Q: What is the target, and where is its site?

A: It is a VOC domain-containing protein from Paenibacillus, possibly one domain of it. The site spans several strands and adjoining loops. Structures and binding outcomes here all come from prediction, not laboratory measurement.

Q: The target sequence is: MTNQILIQGIGQVSVPVRNLEASLGFYRDVLGLPVLMAQHNMAILDCGGIHLLLSLPENEEHEGAGSTLYFNVSDIQASFEGLRSQDVSVVGAPHKVGDLGSVEVWLAFFKDPDGNLQALRGEVVKG

The starting 82-residue minibinder is: GLSEEELREAIENMLEMLQDYERIFGEADDEMQIVMLFTMDMIFLLMLELRNQVEVPEDLDELFDEAREFMEEARRERRRRQ

The two are predicted to dock like this:
């Protein structure tokens, strides 16, 4: 048997930020994620057991856009209204992307203070 | 789990959603086009997942290919504008 890479899951995801204070405030206060650690150049928040790392880029190579993160929520319509009521920059409205049996999958896109495109993801029970 | 009929209906509904996005894509501004492409990717991936659970008629395979080609061409066109 050859050695295999046995991935057990994603432990941490990086979100590039240029204004750490503003982005930390957003993820902590608007999205409600607990802060695990904060320093002058980085912060780590807990997101459902996965660490969310907010960090300043180390060089120009790391200044590019990060990946879009799809944050699970239990009630996407209510969560979207929460974003709107706090003047979060949204792109469009909540919309259905498909069915997974007894549930519909919905997305709603928004931008954080650094302009990173992020999304809410919700499963809505049909019927 | 869904019945085979329900799976086919879900796939057909998602194809219709993709066709609707294709029809209005060129009218959307740059930021909305980005969101539309991400959304279309998610729809397409869900369809592929469901397709693995049911036998899909050959005519639906052609629609899968057409949807994929649209998304690829749309990305190439956006890249030329950037």

Substituted residues are always the binder's, and their contacts the target's. Round one changes Leu2 to Val, Phe38 to Arg, Ile43 to Leu and Leu46 to Arg. Leu2 touches Gly101, Phe38 touches Phe109 and Leu117, Ile43 meets Val97, and Leu46 covers Val97, Gly98, Leu100 and Val105. What happens?

A: The variant falls far behind in the prediction, with no reliable placement. Charged arginines probably suit these hydrophobic patches poorly.

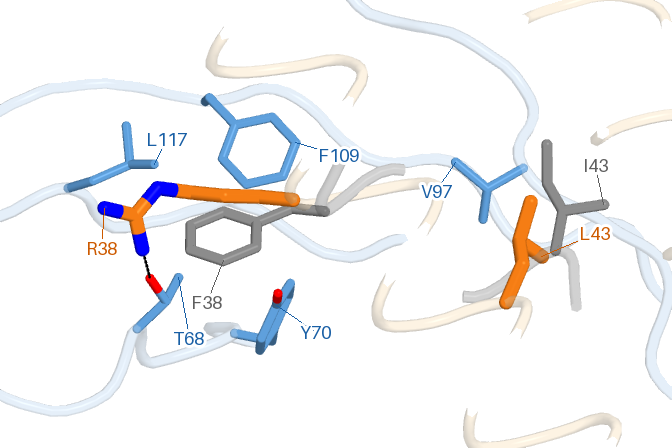
Phe38 to Arg and Ile43 to Leu near Val97, Phe109 and Leu117, with old side chains gray, new ones orange and target residues blue. Throughout, dashed lines are the polar contacts of just the one model drawn; the text follows the consensus of the predictions, so the two can differ.

Q: And Phe38 to Leu alone, replacing the ring against Phe109 and Leu117?

A: The modelled interaction gets much stronger, making this the incumbent, the design that further substitutions build on. Leu38 rests against the target's Thr68 and Phe109. A smaller hydrophobic side chain may let the second helix sit better.

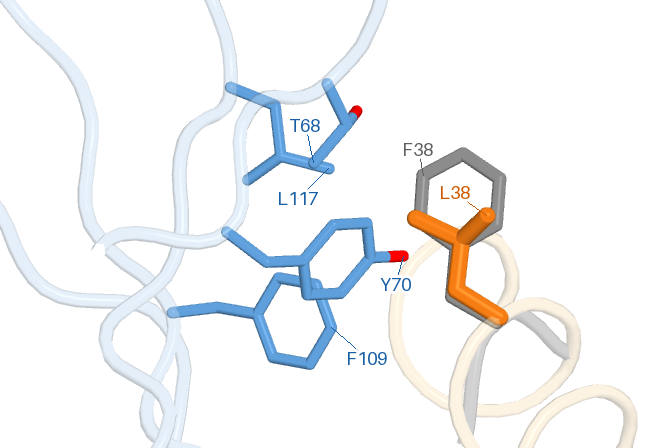
Phe38 to Leu beside Thr68, Tyr70, Phe109 and Leu117.

Q: What about Glu31 to Leu, Met32 to Phe, Val35 to Leu and Leu38 to Phe? The first three touch Val91. Glu31 also salt-bridges Lys111, Val35 meets Phe109 and Leu117, and Leu38 meets Thr68 and Phe109.

A: It is far inferior by the score and has no dependable pose. It removes the charge pair and undoes the Leu38 gain, and either could contribute.

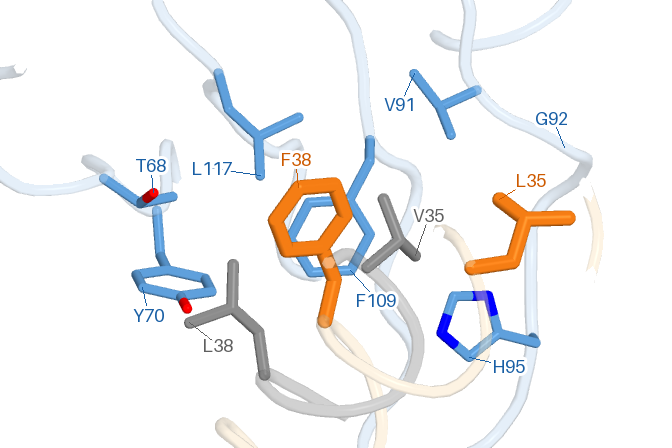
Val35 to Leu and Leu38 to Phe near Val91, Phe109 and Leu117.

Q: Tyr21, on the first helix, only grazes His95. How does Tyr21 to Phe fare?

A: It underperforms badly in silico. Phe21 has no consistent target contact, and the contacts don't explain so large a drop.

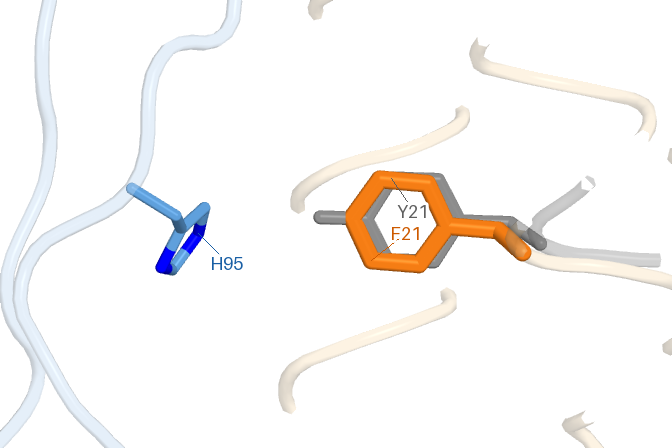
Tyr21 to Phe beside His95.

Q: Next come Leu2 to Tyr, Val35 to Phe, Ile43 to Val and Glu49 to Met. Leu2 touches Gly101, Val35 sits among Val91, Phe109 and Leu117, Ile43 meets Val97, and Glu49 brushes Leu100.

A: Binding is much less likely, by the model, which finds no convincing pose. A ring may crowd position 35, though nothing isolates that effect.

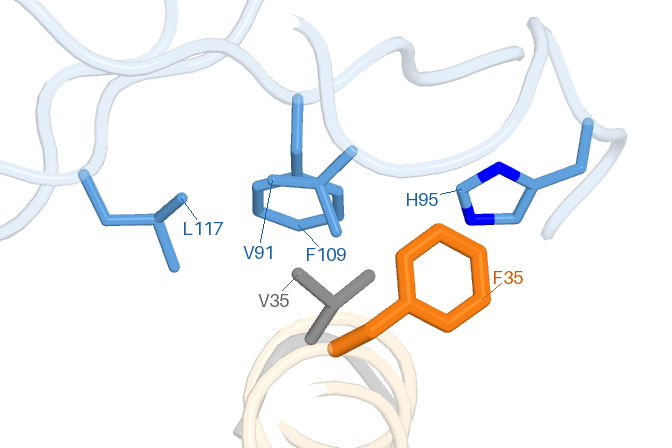
Val35 to Phe among Val91, His95, Phe109 and Leu117.

Q: Leu50 skims Asp99 and Leu100. What does Leu50 to Phe do?

A: The modelled interaction weakens. Phe50 only brushes Asp99, while the binder's Met14 loses Gly98, Glu31 loses Val91 and Leu46 loses Val97. The ring perhaps shifts the whole binder.

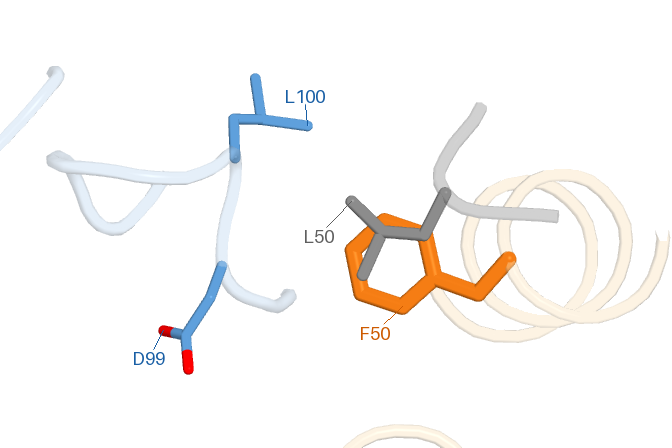
Leu50 to Phe near Asp99 and Leu100.

Q: And Tyr21 to Asn, at that light contact with His95?

A: The prediction is about level, so the incumbent stays. Asn21 makes no lasting target contact. Since Asn is tolerated where Phe is not, polarity may matter more than size in this design.

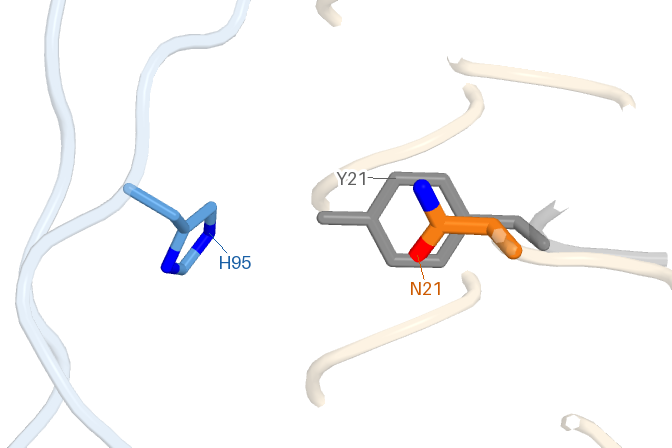
Tyr21 to Asn beside His95.

Q: Now take Tyr21 to Phe, Ile24 to Arg, Ile43 to Thr and Leu50 to Phe. Tyr21 grazes His95, Ile24 has no regular contact, Ile43 meets Val97, and Leu50 skims Asp99 and Leu100.

A: This comes out behind in the prediction. Thr43 hydrogen-bonds to Val97's backbone, but the binder's Met42 and Leu46 both lose Val97, and Leu46 loses Val105. That lost packing may outweigh the gains.

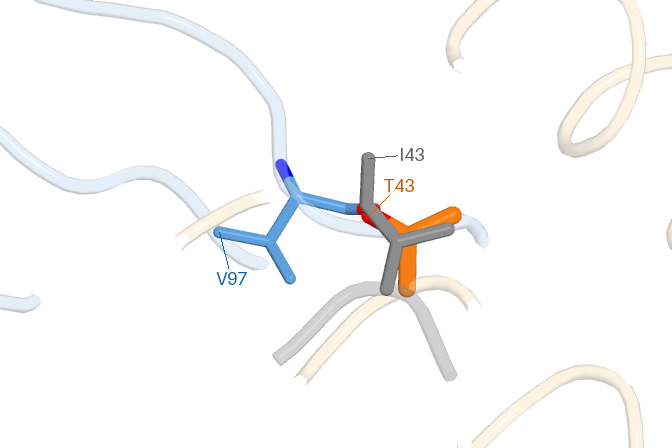
Ile43 to Thr beside Val97.

Q: What of Leu38 to Ile, Leu46 to Ile and Glu49 to Tyr? Leu38 meets Thr68 and Phe109, Leu46 covers Val97, Gly98, Leu100 and Val105, and Glu49 brushes Leu100.

A: By the score, it is far inferior. Tyr49 settles against Leu100, but Ile38 misses Thr68 and Ile46 misses Val105. Isoleucine branches nearer the backbone and may fill these spaces less well.

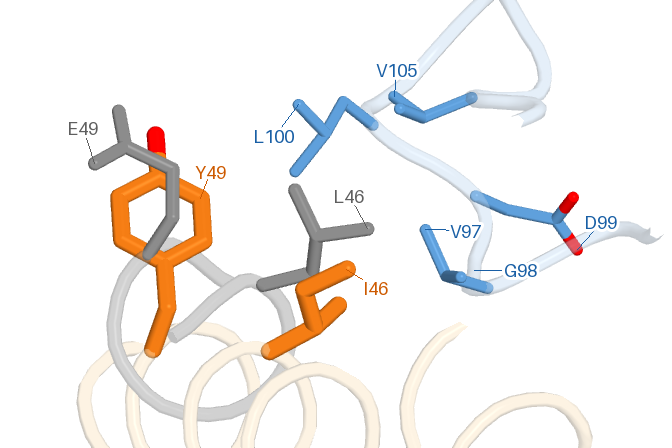
Leu46 to Ile and Glu49 to Tyr near Val97, Leu100 and Val105.

Q: Consider Met32 to Asn, Val35 to Ala, Glu49 to Asp and Leu50 to His. The first two touch Val91, with Val35 also on Phe109 and Leu117. The other two skim Leu100, and Leu50 also Asp99.

A: The modelled interaction gets much weaker, and placement is uncertain. Stripping hydrophobic surface from around Val91 is a plausible cause.

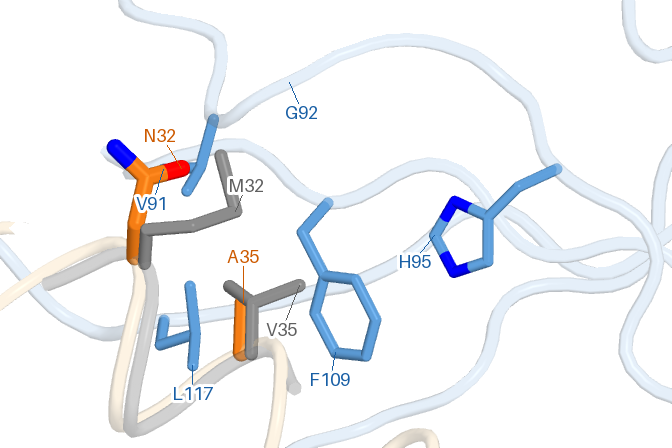
Val35 to Ala and Met32 to Asn near Val91, Phe109 and Leu117.

Q: How about Leu2 to Met, Glu31 to Tyr and Val35 to Ile? Leu2 touches Gly101, Glu31 pairs with Lys111, and Val35 meets Val91, Phe109 and Leu117.

A: It trails far behind in the prediction, without a trustworthy pose. The missing charge or extra bulk could be responsible.

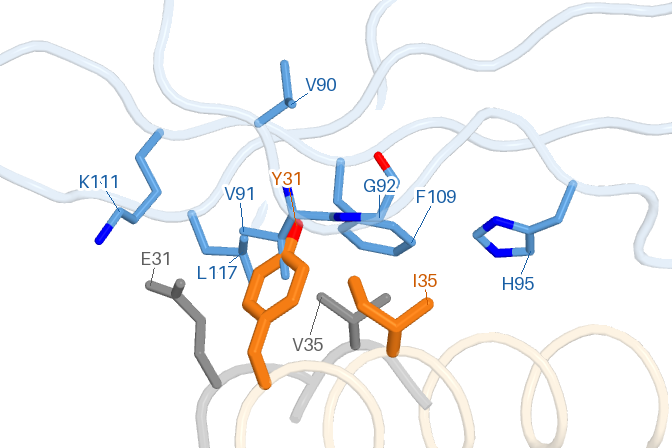
Val35 to Ile and Glu31 to Tyr near Val91 and Lys111, with the variant overlaid on the earlier pose.

Q: And Ile34 to Val, Val35 to Leu and Ile43 to Val? Ile34 grazes Leu117, Val35 occupies the Val91, Phe109 and Leu117 patch, and Ile43 meets Val97.

A: The model finds it much less likely to bind and cannot place it firmly. All three stay hydrophobic, suggesting that shape matters too.

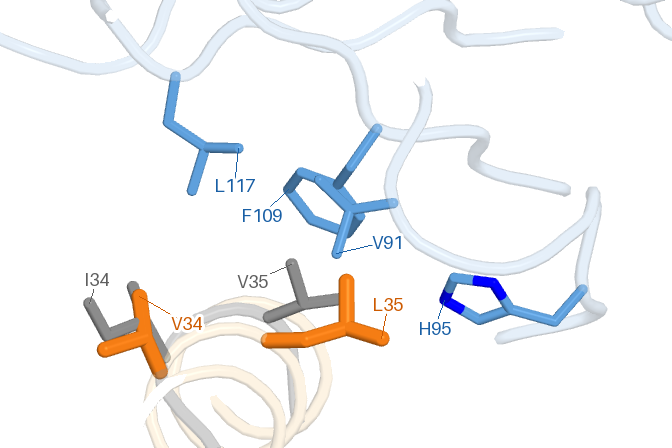
Val35 to Leu and Ile34 to Val near Val91, Phe109 and Leu117.

Q: Then come Leu2 to Tyr, Glu31 to Trp, Val35 to Ala and Leu50 to Lys. Their main partners are, respectively, Gly101, Lys111, that same hydrophobic patch and, faintly, Asp99 and Leu100.

A: In silico it underperforms heavily, with no settled pose. Trp cannot form the salt bridge, and Ala probably underfills the patch.

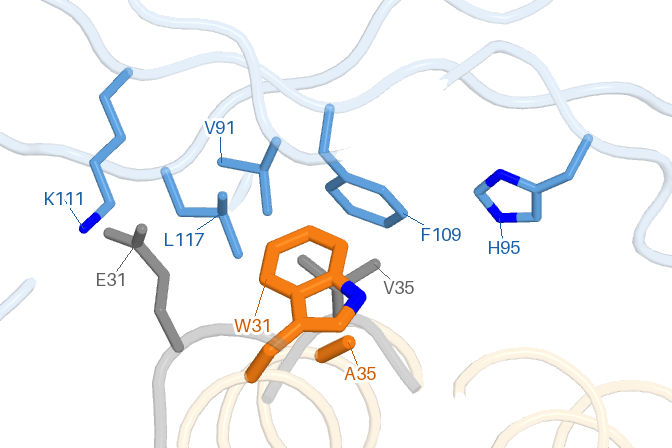
Glu31 to Trp and Val35 to Ala near Val91, Phe109 and Lys111.

Q: What about Met14 to Asn, Thr39 to Ser and Leu46 to Phe? Met14 touches Gly98, Thr39 hydrogen-bonds to His95, and Leu46 covers Val97, Gly98, Leu100 and Val105.

A: This outperforms the incumbent in silico and replaces it. Asn14 hydrogen-bonds to Asp99's backbone, and the binder's Asn13 also bonds to Asp99. Ser39 keeps the His95 bond, and Phe46 keeps leucine's partners. Polar anchoring may help, but the credit cannot be divided.

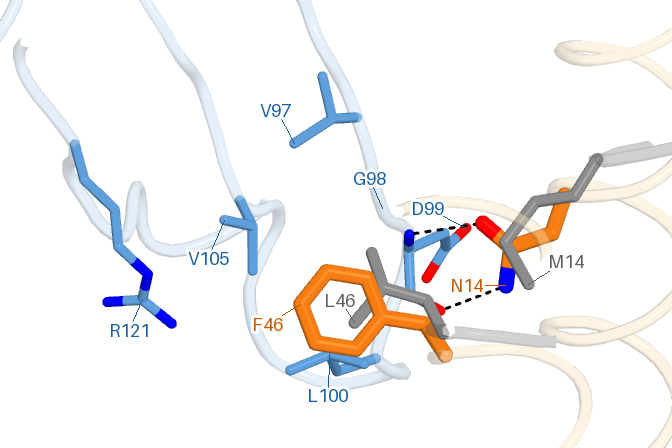
Leu46 to Phe and Met14 to Asn near Val97, Asp99 and Leu100.

Q: Met17 now lies against Lys96, Gly98 and Asp99. How does Met17 to Ile do?

A: The modelled interaction weakens sharply. Ile17 retains only Lys96, perhaps because in these surroundings it cannot match methionine's reach.

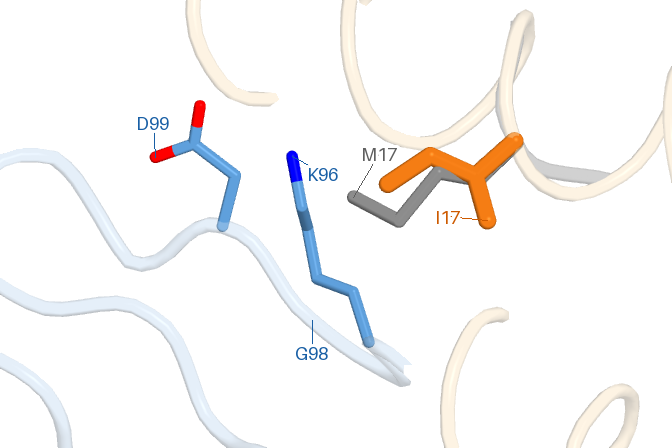
Met17 to Ile near Lys96, Gly98 and Asp99.

Q: Suppose Met17 to Ile comes with Tyr21 to Phe, Glu27 to Gly and Ile43 to Thr. Met17 has those same partners, Tyr21 touches His95 and bonds to Lys96's backbone, Glu27 has no regular contact, and Ile43 meets Val97.

A: The combination is superior by the score and becomes the incumbent. Ile17 reaches Lys96, Val97 and Gly98, Phe21 meets Val97, and Thr43 hydrogen-bonds to Val97's backbone. The binder's Phe25 gains His95. Ile17 and Phe21 each did poorly alone, so the gain probably depends on joint repacking.

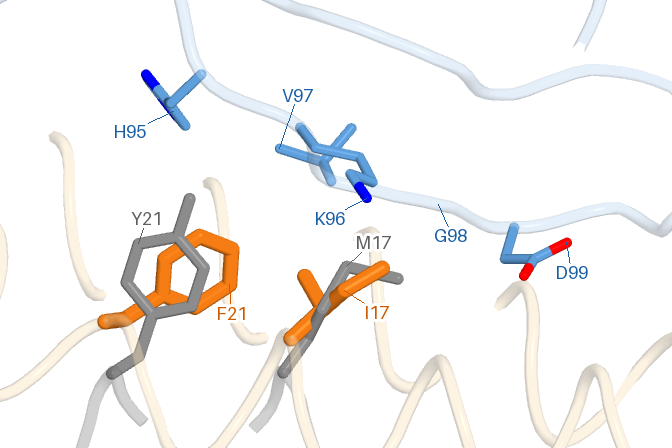
Met17 to Ile and Tyr21 to Phe along His95 through Asp99.

Q: And Ala10 to Phe, Ile17 to Met and Ser39 to Ala? Ala10 skims Asp99 and Gly101, Ile17 spans Lys96 through Gly98, and Ser39 bonds to His95.

A: It comes out far behind in the prediction. Phe10 contacts Asp99, but the binder's Asn13 loses that partner. Met17 keeps only Lys96, and Ala39 cannot bond to His95. The lost hydrogen bonds likely contribute.

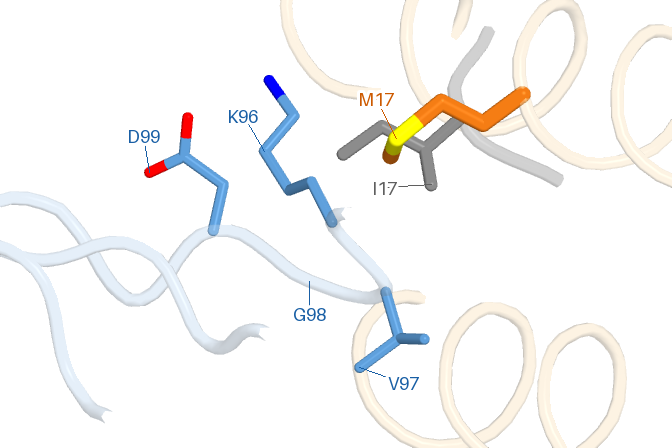
Ile17 to Met along Lys96 through Asp99.

Q: Arg75, on the binder's third helix, has no persistent target contact. What does Arg75 to Lys change?

A: The score is essentially unchanged, and the incumbent stays. Lys75 keeps the charge and likewise stays off the target.

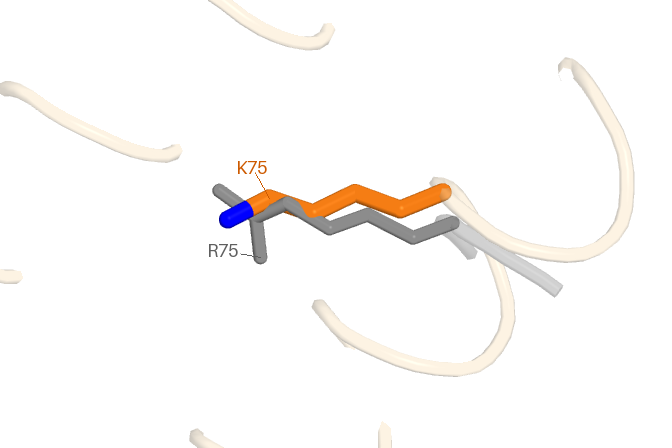
Arg75 to Lys, with no target residue near enough to draw.

Q: What about Leu2 to Met, Phe25 to Leu, Val35 to Asp and Ser39 to Asn? Leu2 touches Gly101, Phe25 and Ser39 engage His95, and Val35 meets Val91, Phe109 and Leu117.

A: It is far less likely to bind, by the model. Met2 keeps Gly101, but Leu25 and Asn39 both leave His95. Asp35 bonds to the target's Thr68, yet a charge against Phe109 and Leu117 is probably costly.

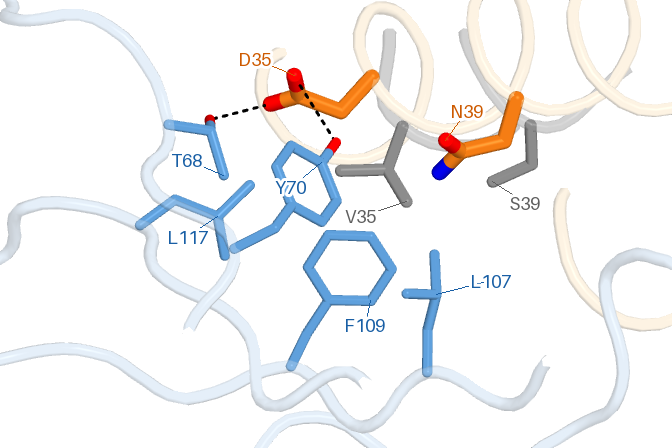
Val35 to Asp and Ser39 to Asn near Thr68, Phe109 and Leu117, with the old binder overlaid on the new pose.

Q: Which design is best overall?

A: The round sixteen design, far ahead of the start in the prediction, with a confidently modelled interface. It carries Asn14, Ile17, Phe21, Gly27, Leu38, Ser39, Thr43 and Phe46: GLSEEELREAIENNLEILQDFERIFGGADDEMQIVMLLSMDMTFLFMLELRNQVEVPEDLDELFDEAREFMEEARRERRRRQ

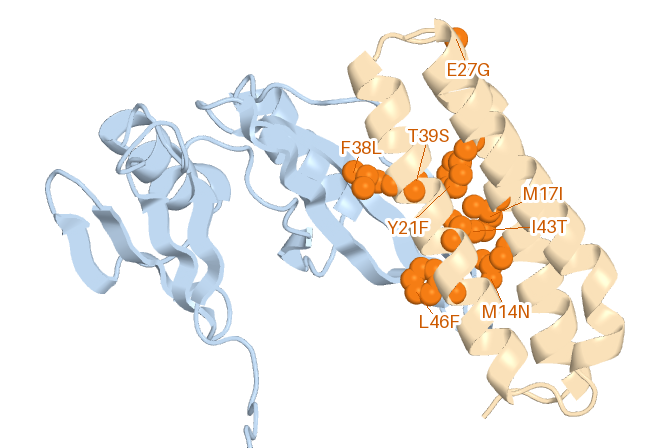
The final complex, target pale blue and binder pale orange, with changed side chains as orange spheres.

Q: What does this target want from a binder?

A: The predictions favor closely fitted hydrophobic side chains edged by polar contacts. On the binder, Leu38 against Phe109 is the only gain isolated to one substitution. Val35 covers Val91, Phe109 and Leu117, while Ile17, Phe21, Met42 and Phe46 surround Val97. Around these, Glu31 pairs with Lys111, Ser39 hydrogen-bonds to His95, Thr43 to Val97's backbone, and Asn13 and Asn14 to Asp99.

They disfavor Phe at binder positions 38 and 50, charges on the hydrophobic patches, and Ile17 or Phe21 introduced alone. Every variant replacing Glu31 or Val35 falls far behind, though always alongside other substitutions, so keeping both is the cautious choice.